Engineer: The target is a plant peptidyl-prolyl cis-trans isomerase: MLGWIRKGQLVPEFEEAAFSAPLNKVVRVKTKFGWHLLQALSERDAAFLHDMRPEELQRLLQDPNFCEVAQLIDVRELDEIEIASIKGFKAYPLSQFGLWGPQISSDLDPSKDTYVLCHHGVRSLQAAQWLQTQGFRKLYNIAGGIHQYSLRADNSIRTY

The starting binder is: QPRELEIRFLSVPPSEEPARVPGLSDEEENAMLARQLNRVRARMSPREQREHYDRLLGKPPSNQ

Co-folded model of the target and the binder:
């Protein structure tokens, strides 16, 4: 059986063996269910969805390399984006979910940091939770959306 | 920083207790156990493997 595990998922004897053994070493484990053979093949950081403060997003946007490597998506409708927008965000309007949703894992890389923006942080949280179901591992919801970003980070961005 | 491991594992039948051979290097022992793992997997049905997997995950038994 092959799969990804985190601490807390396995019976204690198996968990101890899995997390203490070197990668690629096959180890013997005895549990109340009998003998087992176990091999850890690789490791990765746990997937996450975090709220991000507007001030931290502003700090990151000042780094020219950030905009090249991060996936920045705005799930507001196009008429909202025309009123005010944050430079570097690509539009994925929720009304068009039927068009872009099936293509999301080919259009974006699920392994990369992905930042999701909407007006108040609610639509973007829902979109980010859906992206988790699509295998996106490093997700940030912009807390309070562009509204709080305008108020707390970049006052040149118009509120509406 | 929480981490995840990509693991493979198999419960072995009581008649196939994991081998122990004194004097093997770590690489030799690893190769021997990996061969045993592959042999046991080849004889177990996918259903049997899933049942053992669920027990090791600490999940309650699924309803039959």
């Amino acid at each position: 059986m092959l799969g990804w595990i985190r601490k807390g998922q396995l019976v204690p004897e198996f968990e101890e063996a899995a997390f203490s053994a070197p990668l690629n070493k096959v180890v013997r484990v005895k549990t109340k269910f009998g003998w087992h053979l176990l091999q850890a093949l690789s490791e990765r950081d746990a997937a996450f969805l975090h709220d991000m403060r507007p001030e931290e997003l502003q700090r990151l946007l000042q780094d020219p390399n950030f905009c090249e490597v991060a996936q920045l998506i705005d799930v507001r409708e196009l008429d909202e984006i025309e009123i005010a927008s944050i430079k570097g965000f690509k539009a994925y309007p929720l009304s068009q979910f039927g068009l872009w949703g099936p293509q999301i894992s080919s259009d974006l890389d699920p392994s990369k940091d992905t930042y999701v923006l909407c007006h108040h942080g609610v639509r973007s949280l829902q979109a980010a939770q859906w992206l988790q179901t699509q295998g996106f591992r490093k997700l940030y919801n912009i807390a309070g959306g562009i509204h709080q970003y305008s108020l707390r980070a970049d006052n040149s961005i118009r509120t509406y | 920083q929480p981490r995840e491991l990509e693991i493979r594992f198999l419960s072995v039948p009581p008649s196939e207790e994991p081998a122990r051979v004194p004097g093997l290097s770590d690489e030799e022992e690893n190769a021997m156990l990996a061969r045993q793992l592959n042999r046991v997997r080849a004889r177990m049905s996918p259903r049997e493997q899933r049942e053992h997997y669920d027990r090791l995950l600490g999940k309650p038994p699924s309803n039959q």

Analyst: All structures and binding effects discussed here are computed, not measured.

Engineer: Do I7A, L33D and L57F together push the binder's predicted affinity up or down?

Analyst: Down, and no reliable pose emerges. Binder I7, on the strand, packs against target I5, L38 and A40; L33, on the first helix, against target V26 and R28; and loop residue L57 against target Q9 and L10. Losing hydrophobic packing may be responsible, but no mutation is isolated. The start remains the reference.

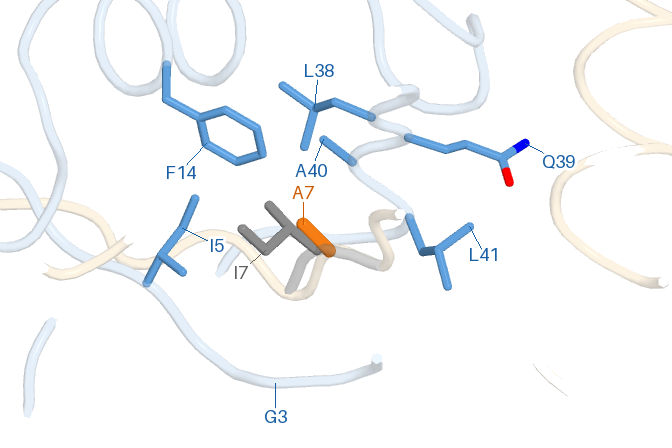
I7A near target I5, L38 and A40, with the old side chain gray, the new one orange and target residues blue. Throughout, dashed lines are the polar contacts of just the one model drawn; a bond that most other predictions lack is treated as absent in the text.

Engineer: Would A34D leave binding unaffected?

Analyst: Essentially, the predictions say. This first-helix alanine only grazes target V26, and aspartate grazes V26 and Q39, probably too lightly for its charge to matter.

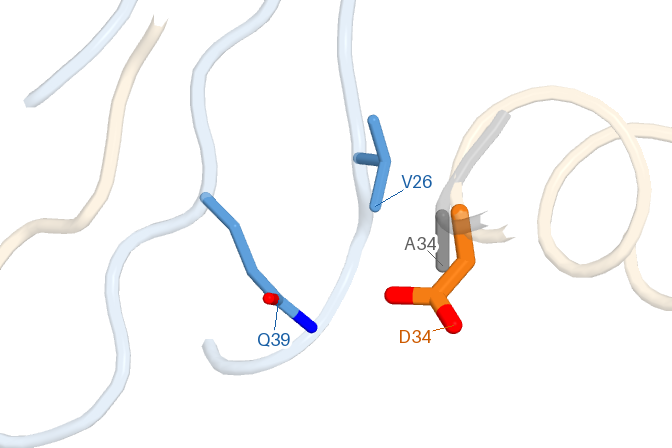
A34D beside target V26 and Q39.

Engineer: Is L57F alone favourable?

Analyst: It is predicted to be neutral. The ring keeps the contact with target L10 but loses Q9. That points to I7A, L33D or the combination as the trouble in the first variant.

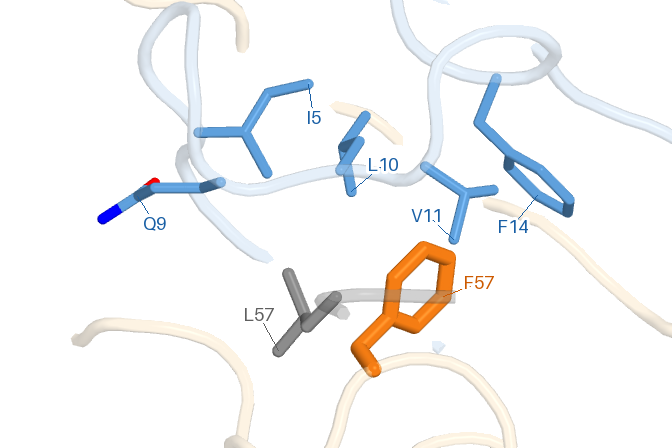
L57F near target Q9 and L10.

Engineer: With R20H, Y53E and L56N, would the binder hold more firmly?

Analyst: No, about as firmly, as modelled. Histidine in the binder's loop removes a like-charge pairing with target R28, along with most of the packing there. On the second helix, E53 still meets target M1, while N56 keeps target F14 but loses H36 and a backbone hydrogen bond to V11. Gains and losses may cancel.

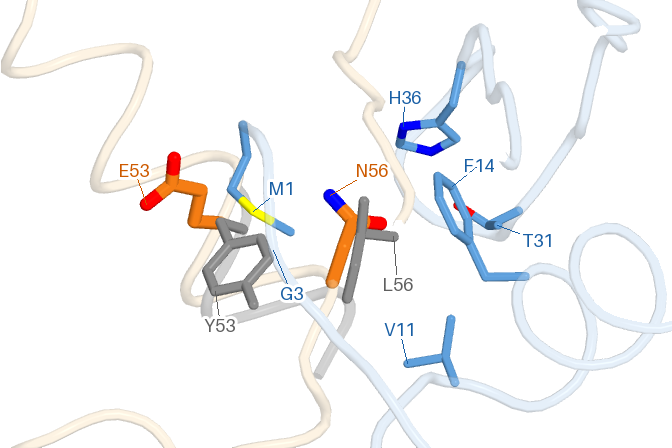
L56N and Y53E near target M1, V11, F14 and H36.

Engineer: Would L5V with Y53L tighten or loosen the grip?

Analyst: Neither, by prediction. Valine preserves the strand's backbone bond to target I5 and its packing on F19, trading A18 and E43 for A40. Binder L53 still touches target M1. A smaller hydrophobic residue seems adequate at 5.

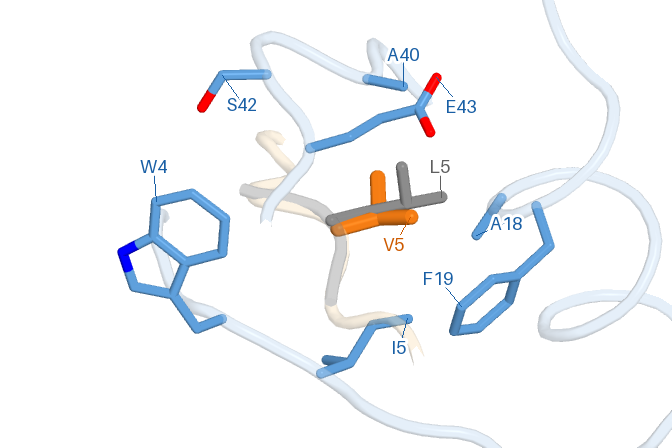
L5V among target I5, A18, F19 and A40.

Engineer: Will the target be bound less tightly after I7M, R20H and R41H?

Analyst: No, the computed binding is similar. Flexible, nonpolar methionine keeps target I5 and A40 and reaches F14 and A18 instead of L38. Binder H20 hydrogen-bonds to target R28, and the first helix loses only a glancing contact from position 41 to target M1.

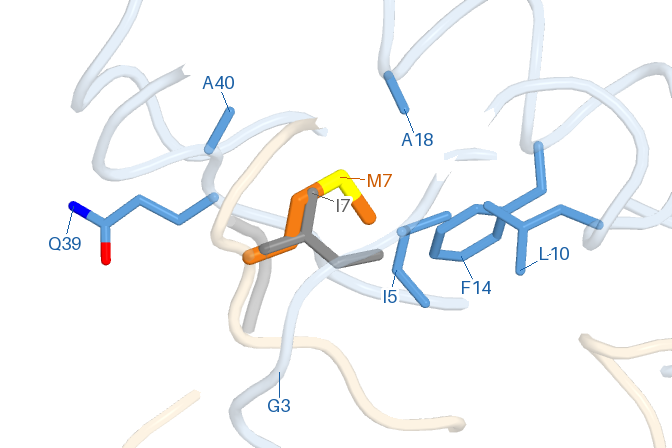
I7M among target I5, F14, A18 and A40.

Engineer: Does R55K move affinity up or down?

Analyst: Neither way, in the prediction. The second-helix arginine lies against target F33, whereas lysine finds no lasting partner, so that contact appears dispensable.

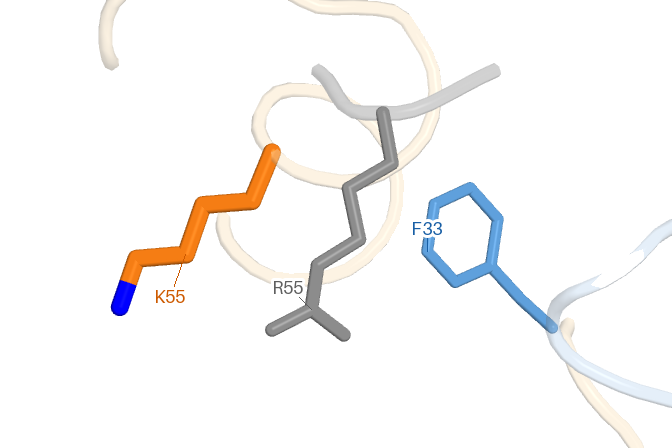
R55K beside target F33.

Engineer: Is it true that R8E, L10T and P18Q would leave binding unaffected?

Analyst: Yes, little change is expected. Binder position 8 loses its packing on target L2 and Q39 and its side-chain bond to Q39, and loop position 18 lets go of target R28, W35 and L37. Strand positions 8 and 10 keep their backbone bonds to target Q39 and L37, which may explain the tolerance.

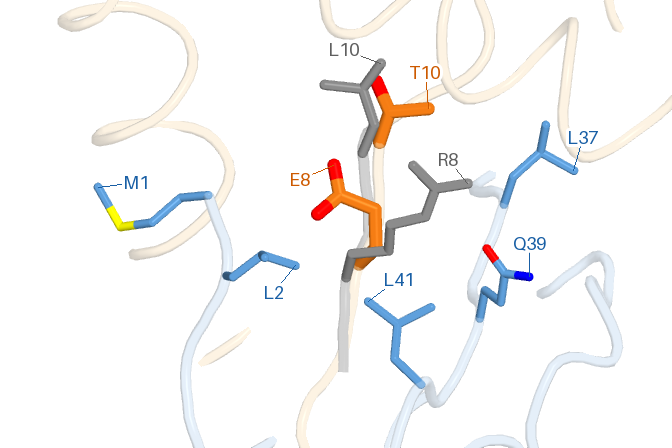
R8E and L10T near target L37, Q39 and L41.

Engineer: Are L37M and Y53K a favourable pair?

Analyst: Yes, predicted binding improves, and this variant becomes the reference. Binder position 37, on the first helix, packs on target L37 before and after, as position 53 does on target M1. Methionine might fit more snugly, but the contacts neither explain the gain nor assign it to either mutation.

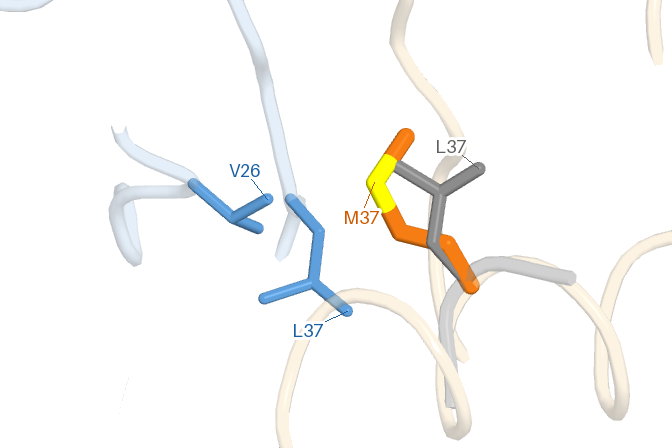
L37M beside target V26 and L37.

Engineer: Would M37Y make the binder hold more firmly?

Analyst: No, the modelled hold is about the same. Tyrosine also rests on target L37, so there seems to be room for a ring but no reward. Methionine stays.

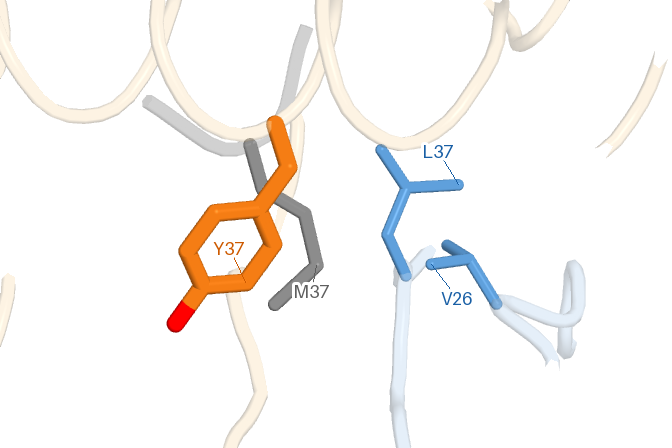
M37Y beside target V26 and L37.

Engineer: Would M32F tighten or loosen the grip?

Analyst: Likely neither, as computed. This first-helix methionine merely brushes target R28, and phenylalanine makes no persistent contact, leaving its hydrophobic surface unused by the target.

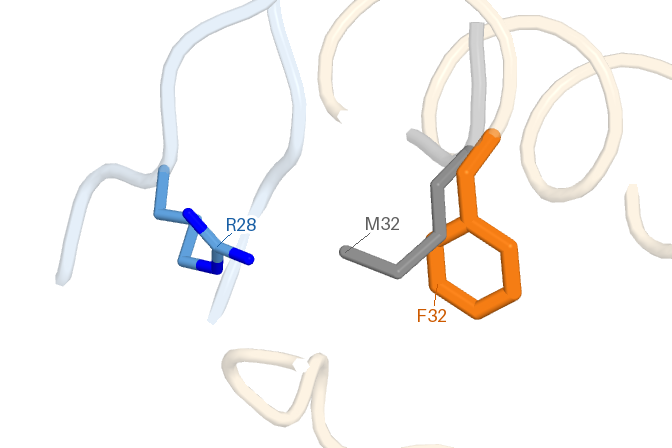
M32F near target R28.

Engineer: Will binding be weaker after E4R and R20L?

Analyst: Yes, it is predicted to weaken. Binder E4, on the strand, forms salt bridges with target R44 and R137. Arginine forfeits them and brings positive charge near target R6. Meanwhile, binder L20 scarcely reaches target R28. The charge reversal is the likelier cause, since earlier variants tolerate replacing R20, but it isn't isolated.

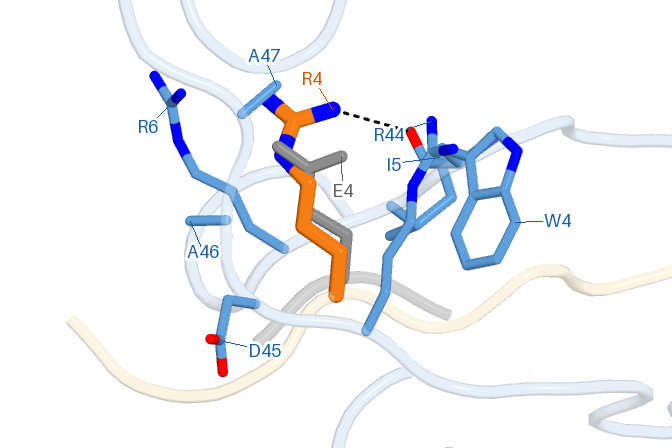
E4R near target R6, R44 and A46.

Engineer: Does L56F push affinity up or down?

Analyst: Up, by prediction, making this the new reference. Like leucine, phenylalanine packs on target F14 and H36 and keeps the backbone bond to V11. A ring may suit those aromatic neighbours, though the unchanged partners leave that unproven.

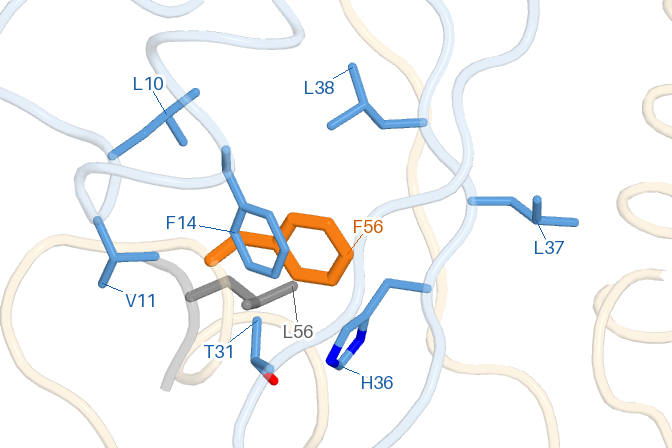
L56F among target V11, F14 and H36.

Engineer: Would E4F, L10A and the reversal F56L leave binding unaffected?

Analyst: No, predicted binding rises, and all three carry forward. Binder F4 gives up the salt bridges but keeps the backbone bond to target R44, and its packing extends beyond I5, R6 and A46 to W4, R44, A47 and Q132. Binder A10 retains its backbone bond to target L37, and L56 keeps the same partners. The broader packing at 4 plausibly drives the gain, although the mutations come together.

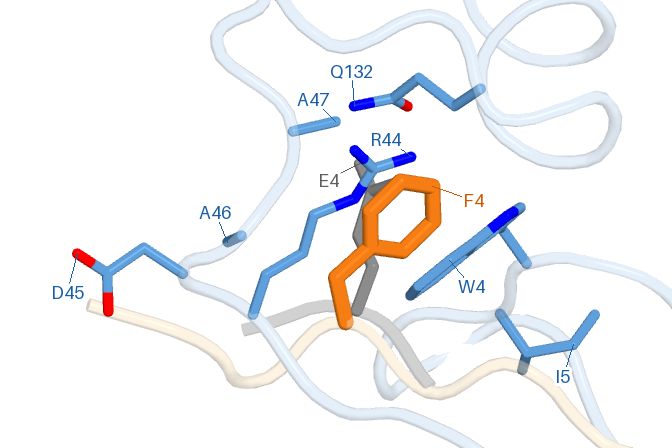
E4F near target W4, R44, A47 and Q132, with the old binder laid onto the new pose.

Engineer: Are R20Y and P61R favourable?

Analyst: They come out neutral in the predictions. Tyrosine packs on target R28 without arginine's like charge, yet brings no evident benefit. Position 61, in the binder's tail, has no stable contact either way.

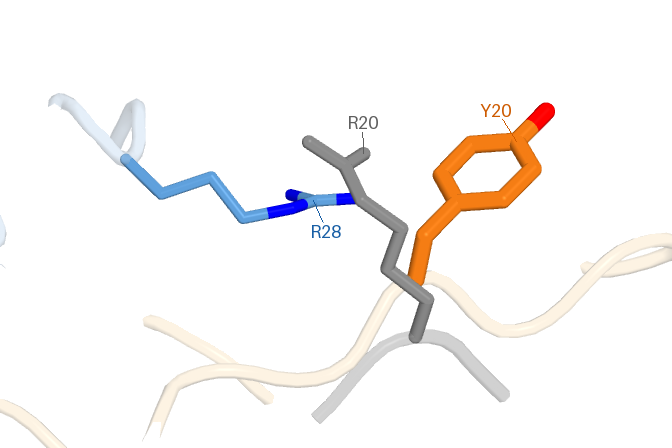
R20Y beside target R28.

Engineer: With L5S, would the binder hold more firmly?

Analyst: No, less firmly, as modelled. Leucine packs on target A18, F19 and E43 and makes a backbone bond to I5. Serine leaves only faint contacts, the pose shifts, and binder F4 loses target W4 and I5. It is probably too small and polar to anchor the strand.

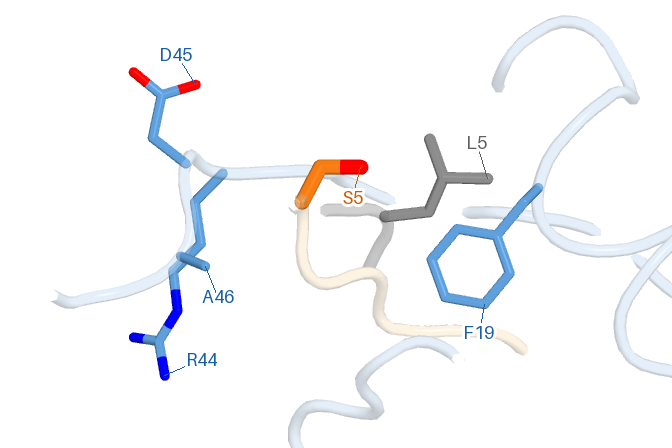
L5S near target F19, R44 and D45, with the old binder laid onto the new pose.

Engineer: Would L5K tighten or loosen the grip?

Analyst: It is expected to loosen it. Lysine touches target E43 and forms a salt bridge with D45, but abandons A18, F19 and the bond to I5. Again the pose shifts. Alongside valine and serine, this suggests that position 5 needs hydrophobic character, which length and charge cannot replace.

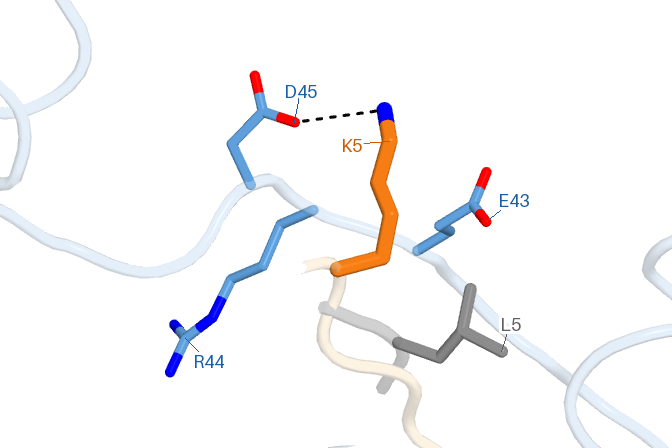
L5K near target E43 and D45, with the old binder laid onto the new pose.

Engineer: Will the target be bound less tightly after E29W, L33A and K53L?

Analyst: Yes, far less tightly, by prediction. On the first helix, tryptophan replaces the salt bridge to target R28 with packing and a hydrogen bond to the V26 backbone. Binder A33 keeps target V26 but loses R28 and L37, and L53 loses lysine's contact with target L2. Any of these losses could contribute.

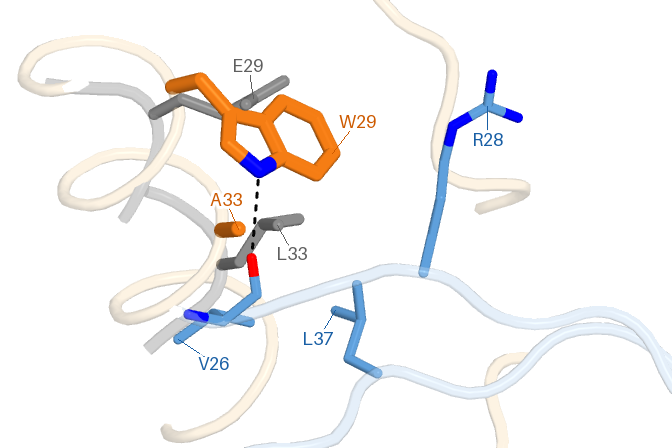
L33A and E29W near target V26, R28 and L37.

Engineer: Do F9L and E29L push affinity up or down?

Analyst: Sharply down, as computed. Binder F9, on the strand, packs against target M1, L2, F14 and L38, while leucine reaches only L2 and F14. Binder L29 loses the salt bridge to target R28 and gains no partner. Both large drops involve replacing E29, which is suggestive, but it never changes alone.

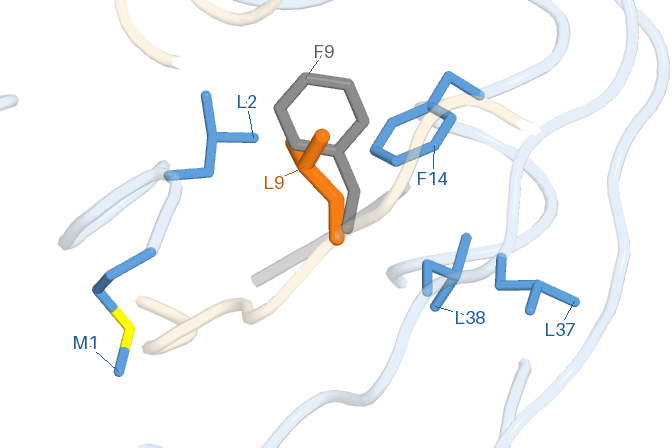
F9L among target M1, L2, F14 and L38.

Engineer: Which design is best overall?

Analyst: The one carrying E4F, L10A, L37M and Y53K, predicted to bind far better than the start, with a confidently modelled interface: QPRFLEIRFASVPPSEEPARVPGLSDEEENAMLARQMNRVRARMSPREQREHKDRLLGKPPSNQ

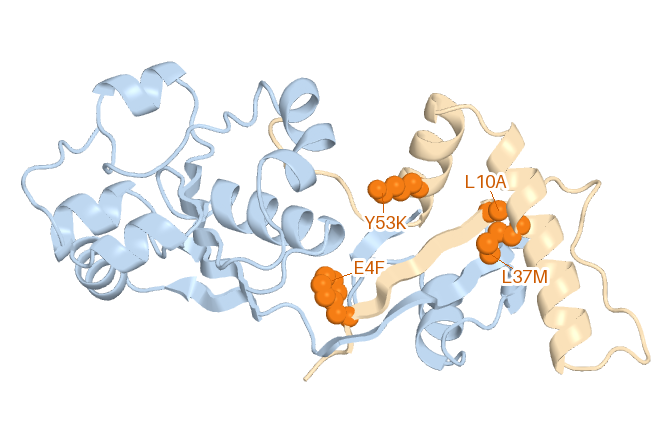
The final complex, with the target pale blue, the binder pale orange and side chains that differ from the start as orange spheres.

Engineer: What does this target want from a binder?

Analyst: The predictions favour a strand, binder positions 4 to 10, that pairs its backbone with the target's and supplies hydrophobic side chains. The clearest need is leucine or valine at 5, against target F19. Phenylalanine at 4 and 9 and isoleucine or methionine at 7 also appear suitable, while 10 can be small.

On the helices, they favour keeping E29 opposite target R28 and L33 over target V26, with methionine or tyrosine at 37 and lysine at 53, though most of that evidence comes from combined mutations. Position 56 takes leucine or phenylalanine against target F14 and H36, with phenylalanine ahead when compared directly. Binder positions 20, 32, 34, 55, 57 and 61 tolerate the changes tried.

They argue against serine or lysine at 5 and, less certainly, against arginine at 4, removing the glutamate at 29, or shrinking the hydrophobic side chains at 7, 9 and 33.